Tuning a nanobody against a Psychrobacter surface-adhesin E family protein

The nanobody covers a strand surface on this adhesin, with aromatic and polar side chains bordered by acidic loops and a proline-rich stretch. All structures and binding effects here come from computation, and none has been measured.

Target: MTRLLVFSLVLCSAQAYAAKWVQLADDDDSSFYIDIDSVRSISPYLVGSSSTDRYLSVFSRIDFNDGARLSSGEAYTHTIQYNYINCDMGSYFVKSFRMYNNREVVASDDYTIEDESEFKIAYPTTPPDDIIKTICV

Starting nanobody: EVKLVESGGGLVQPGGSLRLSCAASGSPYSLYKMGWYRQTPGKQRDLVADISSRGSTKYGDSVKGRFTISRDNTKNTVYLQMNSLKPEDTAVYYCYGSFLALNLYWGQGTQVTVSS

Predicted complex (target, then binder):
Amino acid sequence: MTRLLVFSLVLCSAQAYAAKWVQLADDDDSSFYIDIDSVRSISPYLVGSSSTDRYLSVFSRIDFNDGARLSSGEAYTHTIQYNYINCDMGSYFVKSFRMYNNREVVASDDYTIEDESEFKIAYPTTPPDDIIKTICV
Amino acid sequence: EVKLVESGGGLVQPGGSLRLSCAASGSPYSLYKMGWYRQTPGKQRDLVADISSRGSTKYGDSVKGRFTISRDNTKNTVYLQMNSLKPEDTAVYYCYGSFLALNLYWGQGTQVTVSS
């Protein structure tokens, strides 16, 4: 009884989150996605801002059709980025990324942000602009 | 710090040609895409062309058939051959490089002027 109840509660907890990748762009070599269900409002405090701007976070992904290689020669198949978006300024900051060879992380980094001046402008028709046009509605 | 250095801009007559170059340095990771955007005063920055490290290319509609992008991965350098230039091609041309779709690096821009 208790083991079945715990197992059932674990199964309910395990259904909490699943990525919903929506394709925003592609070319012959790669496809670019966001996880539309990962979009969250974030506090301006997290980016050192006192503004009333609308800040969001979102995961993005690139799949490489035939894989790709680092300058070291190490192979990877896809990348996932965690991004902060300023919807009012049309700007963004890549907070972190992971590069995968299938399920193995082959490279990663996390960036400390001190304040909103570290956000970059999302120029029209660039991938960050595609994200903004999709989620900042 | 990643640095992108553009060269090859200038003044040219309609129907003429120019070749732009952009060399990247200082990146701890290979740039997946390199390319060019352009901007005229009062307008948004538009894609001209980009090329992946595997050679896959994309062109803006207004330049297809006239411009050719190429890349030398051993020099981390991208080239834009611009033929049959028109007055509407007059703009500042910005080199860009992308590590991941969102890690974009930009050059300072080079002026191209197509005028009689």

Numbering is sequential along each chain, with no antibody scheme. Edits are always in the binder, and each mutant is compared with the parent sequence, the best design so far, which stays unless a replacement is named.

What does Pro28Ile/Leu104Ile do?

Result: Predicted binding is improved, and this mutant becomes the parent sequence. CDR1 position 28 still only grazes target Ser71. In CDR3, Ile104 packs on target Thr126 and Pro128 as leucine did and adds a backbone hydrogen bond to target Lys120. Neither edit can be credited alone.

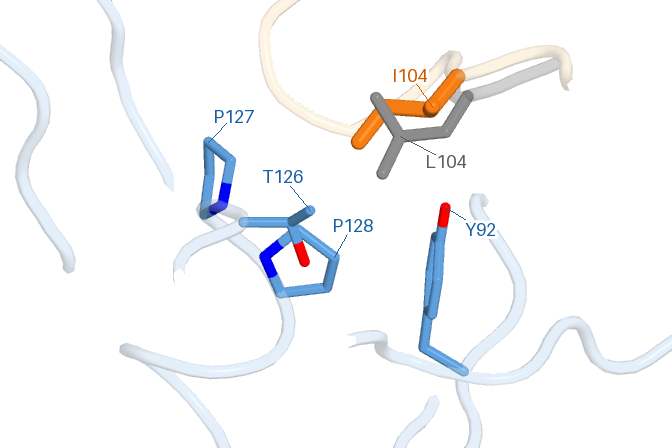
Leu104Ile near target Thr126 and Pro128, with the old side chain gray, the new one orange and target residues blue. Here and below, any dashes link polar atoms that lie close in one sampled model; the description keeps to bonds found in a majority of the models.

How does Ile104Pro fare?

Result: Predicted affinity is much lower. Packing on target Thr126 and Pro128 disappears, as does the bond from this position to target Lys120. Proline's rigid ring may distort CDR3.

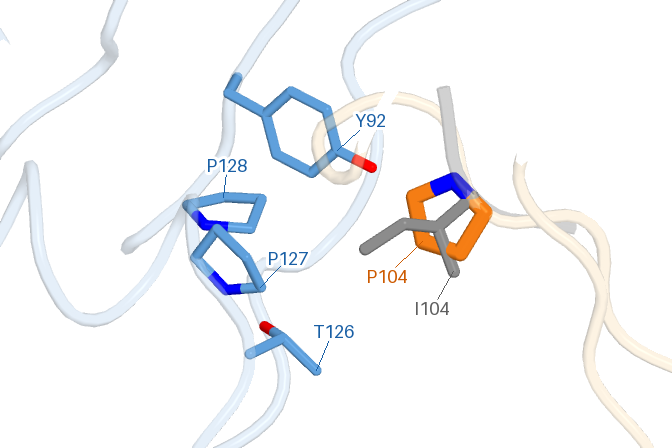
Ile104Pro beside target Tyr92, Thr126 and Pro128.

What about Leu100Asn, in CDR3?

Result: The edit is predicted to be beneficial and is carried forward. Asparagine retains leucine's packing on target Thr79, Gln81 and Phe97 while adding hydrogen bonds to the first two. A similarly sized amide probably suits these polar neighbours better than a hydrocarbon.

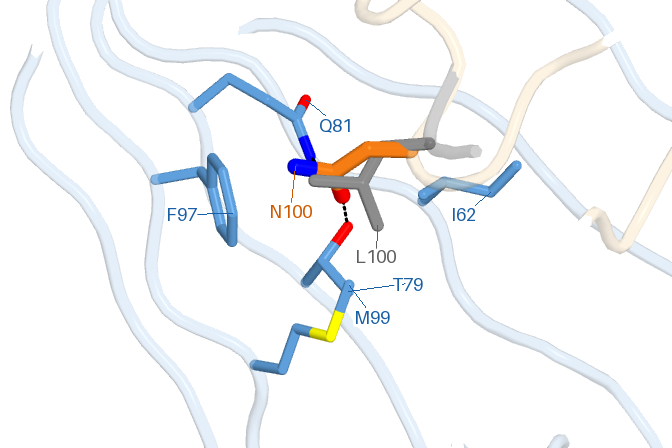
Leu100Asn with target Thr79, Gln81 and Phe97.

What comes of Ile28Tyr/Ser30Gly/Arg54Lys/Ala101Gly?

Result: Predicted affinity is higher, and all four edits enter the parent sequence. Tyr28 retains backbone bonds to target Ser71, and Gly30 bonds there too, replacing serine's link to target Arg69. CDR2 Lys54 trades salt bridges with target Asp29 and Asp66 for a bond to the Asp66 backbone. Gly101 gives up alanine's packing. The glycines may help the loops settle, but no edit is isolated.

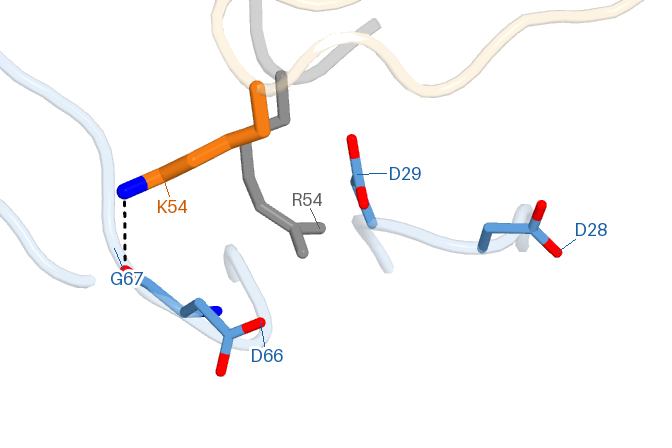
Arg54Lys near target Asp29 and Asp66.

How does Tyr32Arg/Lys33Gly/Phe99Gly/Ile104Leu compare?

Result: Predicted binding is sharply reduced. CDR1 Arg32 gains a salt bridge to target Asp29, but Gly33 loses the one to target Asp27. Gly99 abandons target Phe97 and Met99, and Leu104 misses target Pro128. The losses probably outweigh the new charge pair.

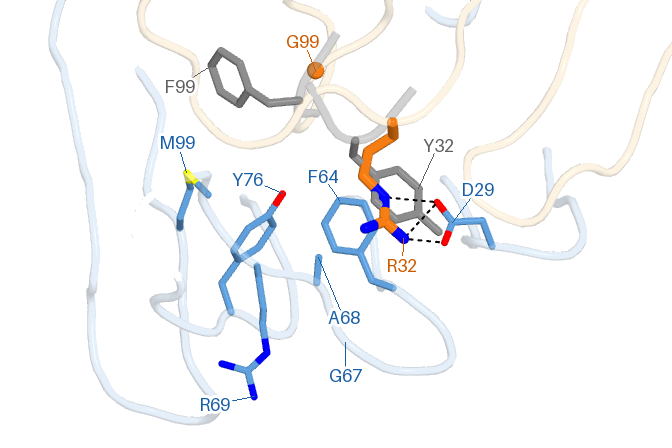
Tyr32Arg/Phe99Gly with target Asp29, Phe64 and Met99.

What happens with Leu102Phe/Ile104Val?

Result: This mutant is far inferior by the computed score. Phe102 keeps leucine's partners and also reaches target Ser60, Pro127 and Ile131, while the shorter Val104 leaves target Thr126 and Pro128. Crowding at 102, lost packing at 104, or both could be responsible.

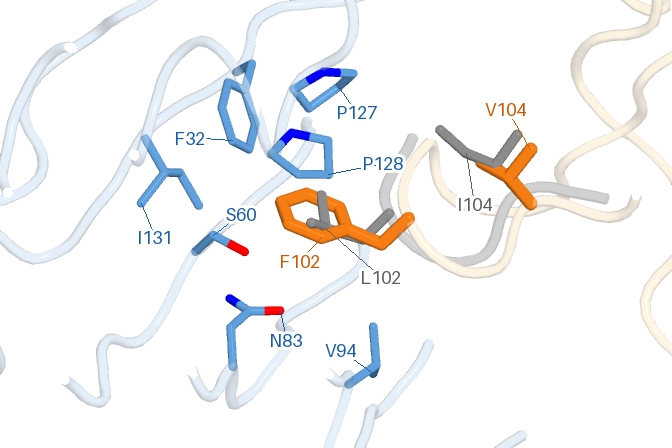
Leu102Phe/Ile104Val with target Phe32, Val94, Pro128 and Ile131.

What is the effect of Tyr32Phe?

Result: Predicted binding is essentially unchanged. The ring still rests on target Phe64 and Ala68, so tyrosine's hydrogen bond to the target Asp29 backbone appears dispensable.

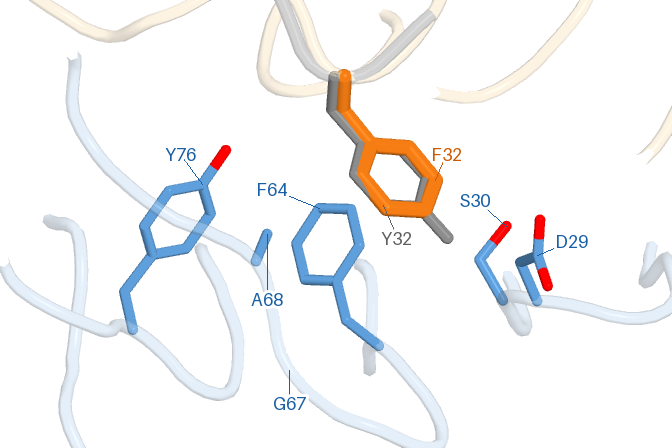
Tyr32Phe beside target Asp29, Phe64 and Ala68.

And Ser27Ala/Tyr29Phe/Lys54Arg/Leu102Met?

Result: The combination is predicted to be strongly deleterious. Ala27 loses target Ser71, while Phe29 loses tyrosine's bond to target Asp109 and its packing on target Leu70, Phe97, Met99 and Ala107. Arg54 regains its salt bridges and Met102 remains well packed, so a loosened CDR1 is a plausible cause.

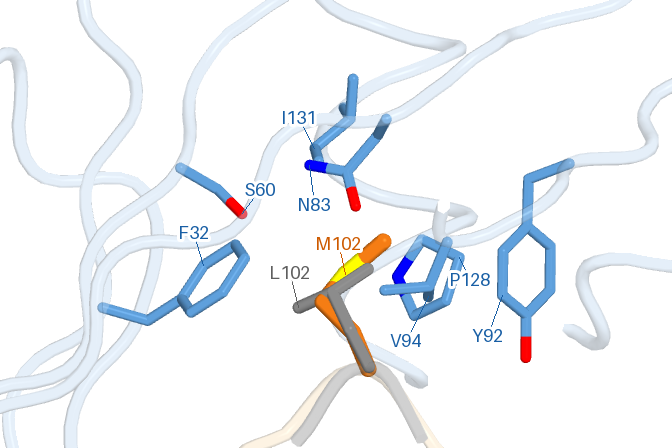
Leu102Met among target Phe32, Asn83, Tyr92 and Pro128.

Where does Gly30Arg lead?

Result: Predicted affinity is far lower. The backbone bond to target Ser71 goes, and arginine merely brushes target Arg69 and Tyr76. Binder Tyr29 and Tyr32 also lose some packing, suggesting that the long side chain unsettles CDR1.

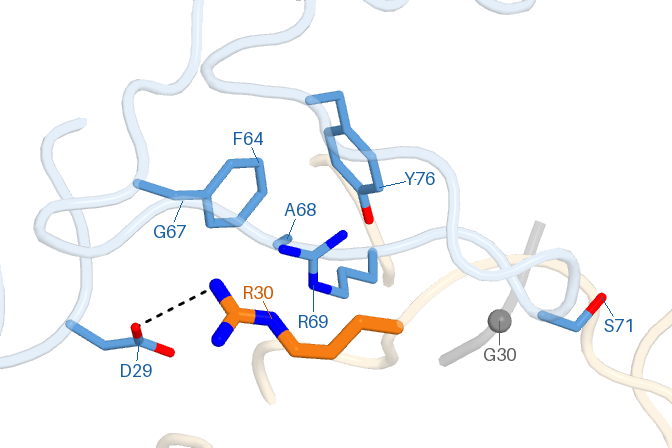
Gly30Arg near target Arg69, Ser71 and Tyr76.

What does Tyr32His change?

Result: The edit is predicted to be about neutral, so tyrosine stays. Histidine drops the bond to target Asp29 but still packs on target Phe64 and Ala68. As with phenylalanine, a flat ring seems sufficient.

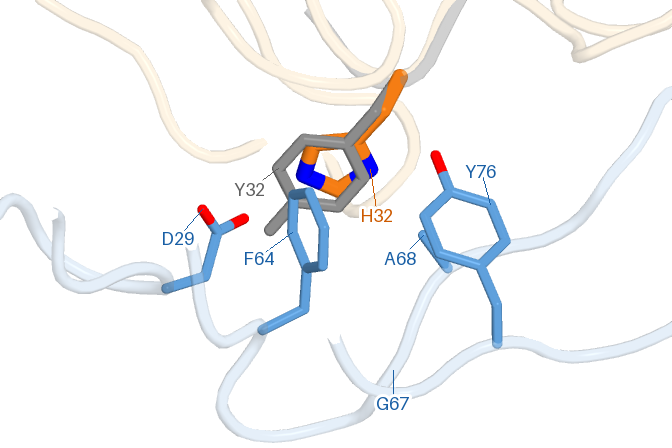
Tyr32His with target Asp29, Phe64 and Ala68.

How does Gly30Gln/Phe99Tyr perform?

Result: Predicted binding is greatly reduced. Gln30 preserves the bond to target Ser71, but Tyr99 loses phenylalanine's packing on target Phe97 and its backbone bond to target Tyr76. Binder Asn100 also stops bonding to target Gln81. Either enlargement might disturb the fit.

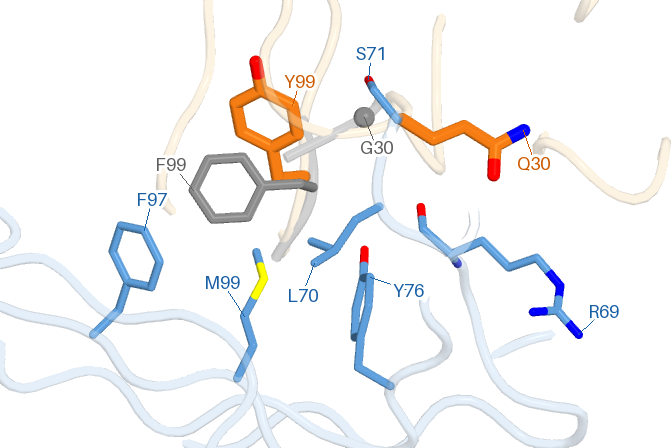
Gly30Gln/Phe99Tyr near target Ser71, Tyr76, Phe97 and Met99.

What follows from Ser27Thr/Ser56Ala/Gly101Arg/Leu102Pro?

Result: By the computed score, this mutant is much inferior. Thr27 loses the bond to target Ser71, and CDR2 position 56 remains peripheral. Arg101 reaches target Ile62 and Pro127, but Pro102 gives up packing on target Phe32, Asn83, Tyr92 and Pro128. Underfilling that largely hydrophobic pocket probably contributes.

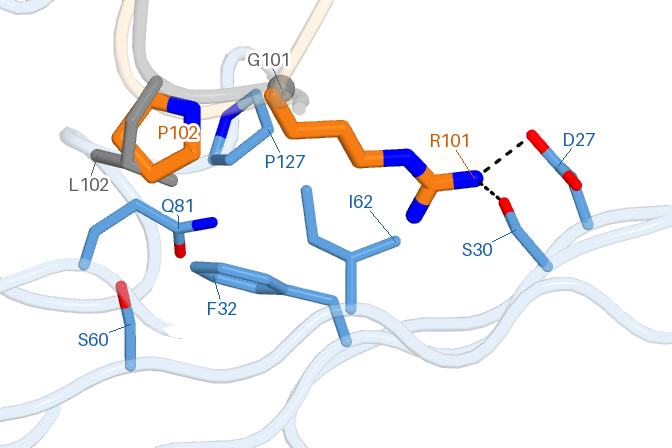
Gly101Arg/Leu102Pro with target Phe32, Ile62, Gln81 and Pro127.

What about Tyr29Phe/Lys33Glu/Asn100Ser/Gly101Val?

Result: These edits are predicted to be highly deleterious together. The model cannot place the nanobody reliably, so contacts offer no explanation. Glu33 might repel target Asp27, which lysine paired with, but that is conjecture.

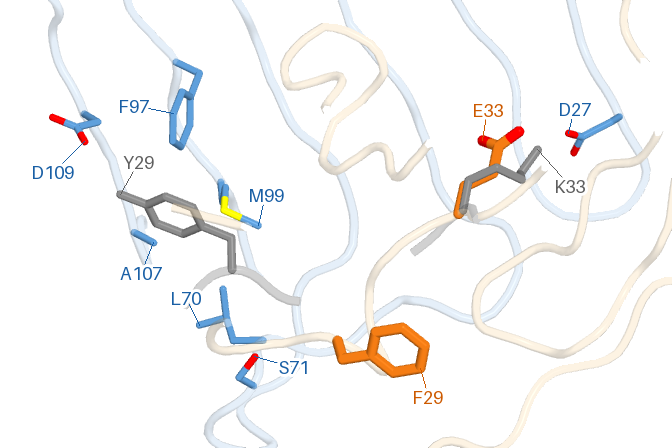
Tyr29Phe/Lys33Glu laid onto the parent's pose, near target Asp27, Phe97 and Asp109.

How does Ser52Val/Phe99Tyr turn out?

Result: Predicted affinity is markedly lower. In CDR2, valine replaces a hydrogen bond to target Asp29 with nonpolar packing, likely a poor match for a carboxylate. Tyr99 keeps its contacts this time and adds a bond to target Tyr111. Yet both Tyr99 mutants lose binder Asn100's bond to target Gln81, hinting at a shifted CDR3.

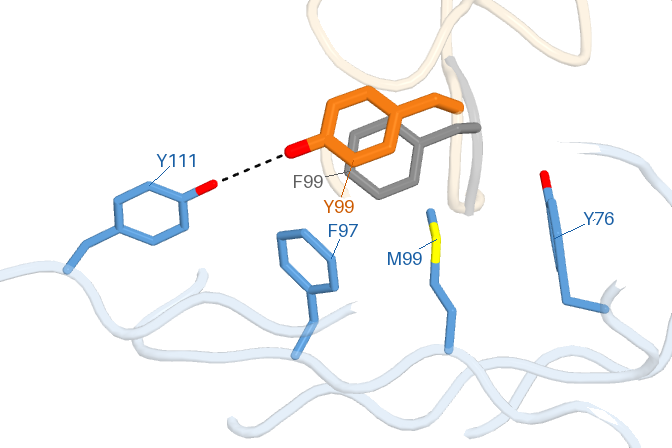
Phe99Tyr with target Phe97, Met99 and Tyr111.

What does Ser27Glu/Tyr28His/Tyr29Phe/Gly101Met do?

Result: Predicted binding is heavily reduced. The nanobody shifts position, and Glu27 and Phe29 make no lasting contact, although His28 still bonds to target Ser71. Met101 packs on target Phe32, Asn83, Pro128 and Ile131, encroaching on the pocket used by binder Leu102, which may drive the shift.

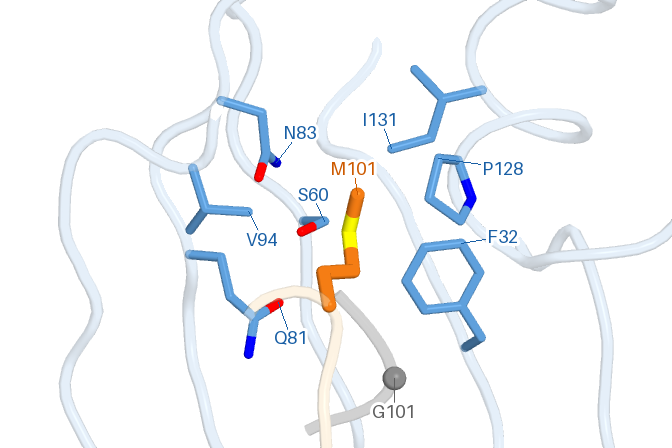
Gly101Met among target Phe32, Asn83, Pro128 and Ile131.

The best design is Pro28Tyr/Ser30Gly/Arg54Lys/Leu100Asn/Ala101Gly/Leu104Ile relative to the start. Its predicted binding is greatly improved, and its interface is modelled with confidence.

Final nanobody: EVKLVESGGGLVQPGGSLRLSCAASGSYYGLYKMGWYRQTPGKQRDLVADISSKGSTKYGDSVKGRFTISRDNTKNTVYLQMNSLKPEDTAVYYCYGSFNGLNIYWGQGTQVTVSS

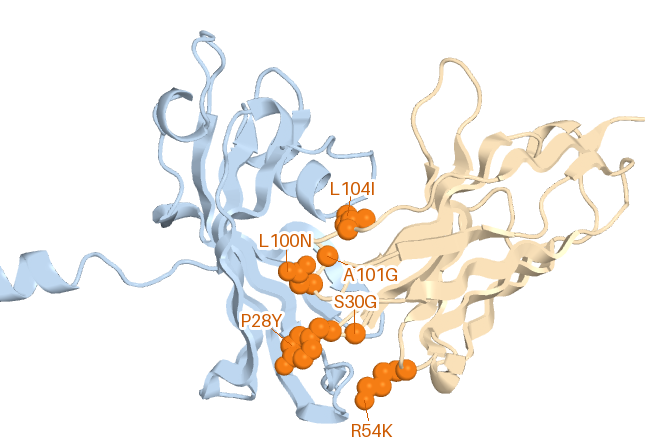
The final complex, with the target pale blue, the binder pale orange and side chains that differ from the start as orange spheres.

For this target, the predictions favor a CDR3 whose side chains match the surface in size and polarity: Phe99 on target Phe97 and Met99, Asn100 beside target Thr79 and Gln81, Leu102 in the pocket around target Phe32, Tyr92 and Val94, and Ile104 on target Thr126 and Pro128. In CDR1 they favor backbone bonds to target Ser71, Tyr29 reaching target Asp109, and an aromatic ring at 32. Binder Lys33 and Ser52 supply a positive charge and a hydroxyl for target Asp27 and Asp29.

They argue against arginine at binder position 30 and proline at 104. Bulk at 101, replacements for Leu102, and changes to Tyr29, Lys33, Ser52 or Phe99 also look risky, though these appear only alongside other edits.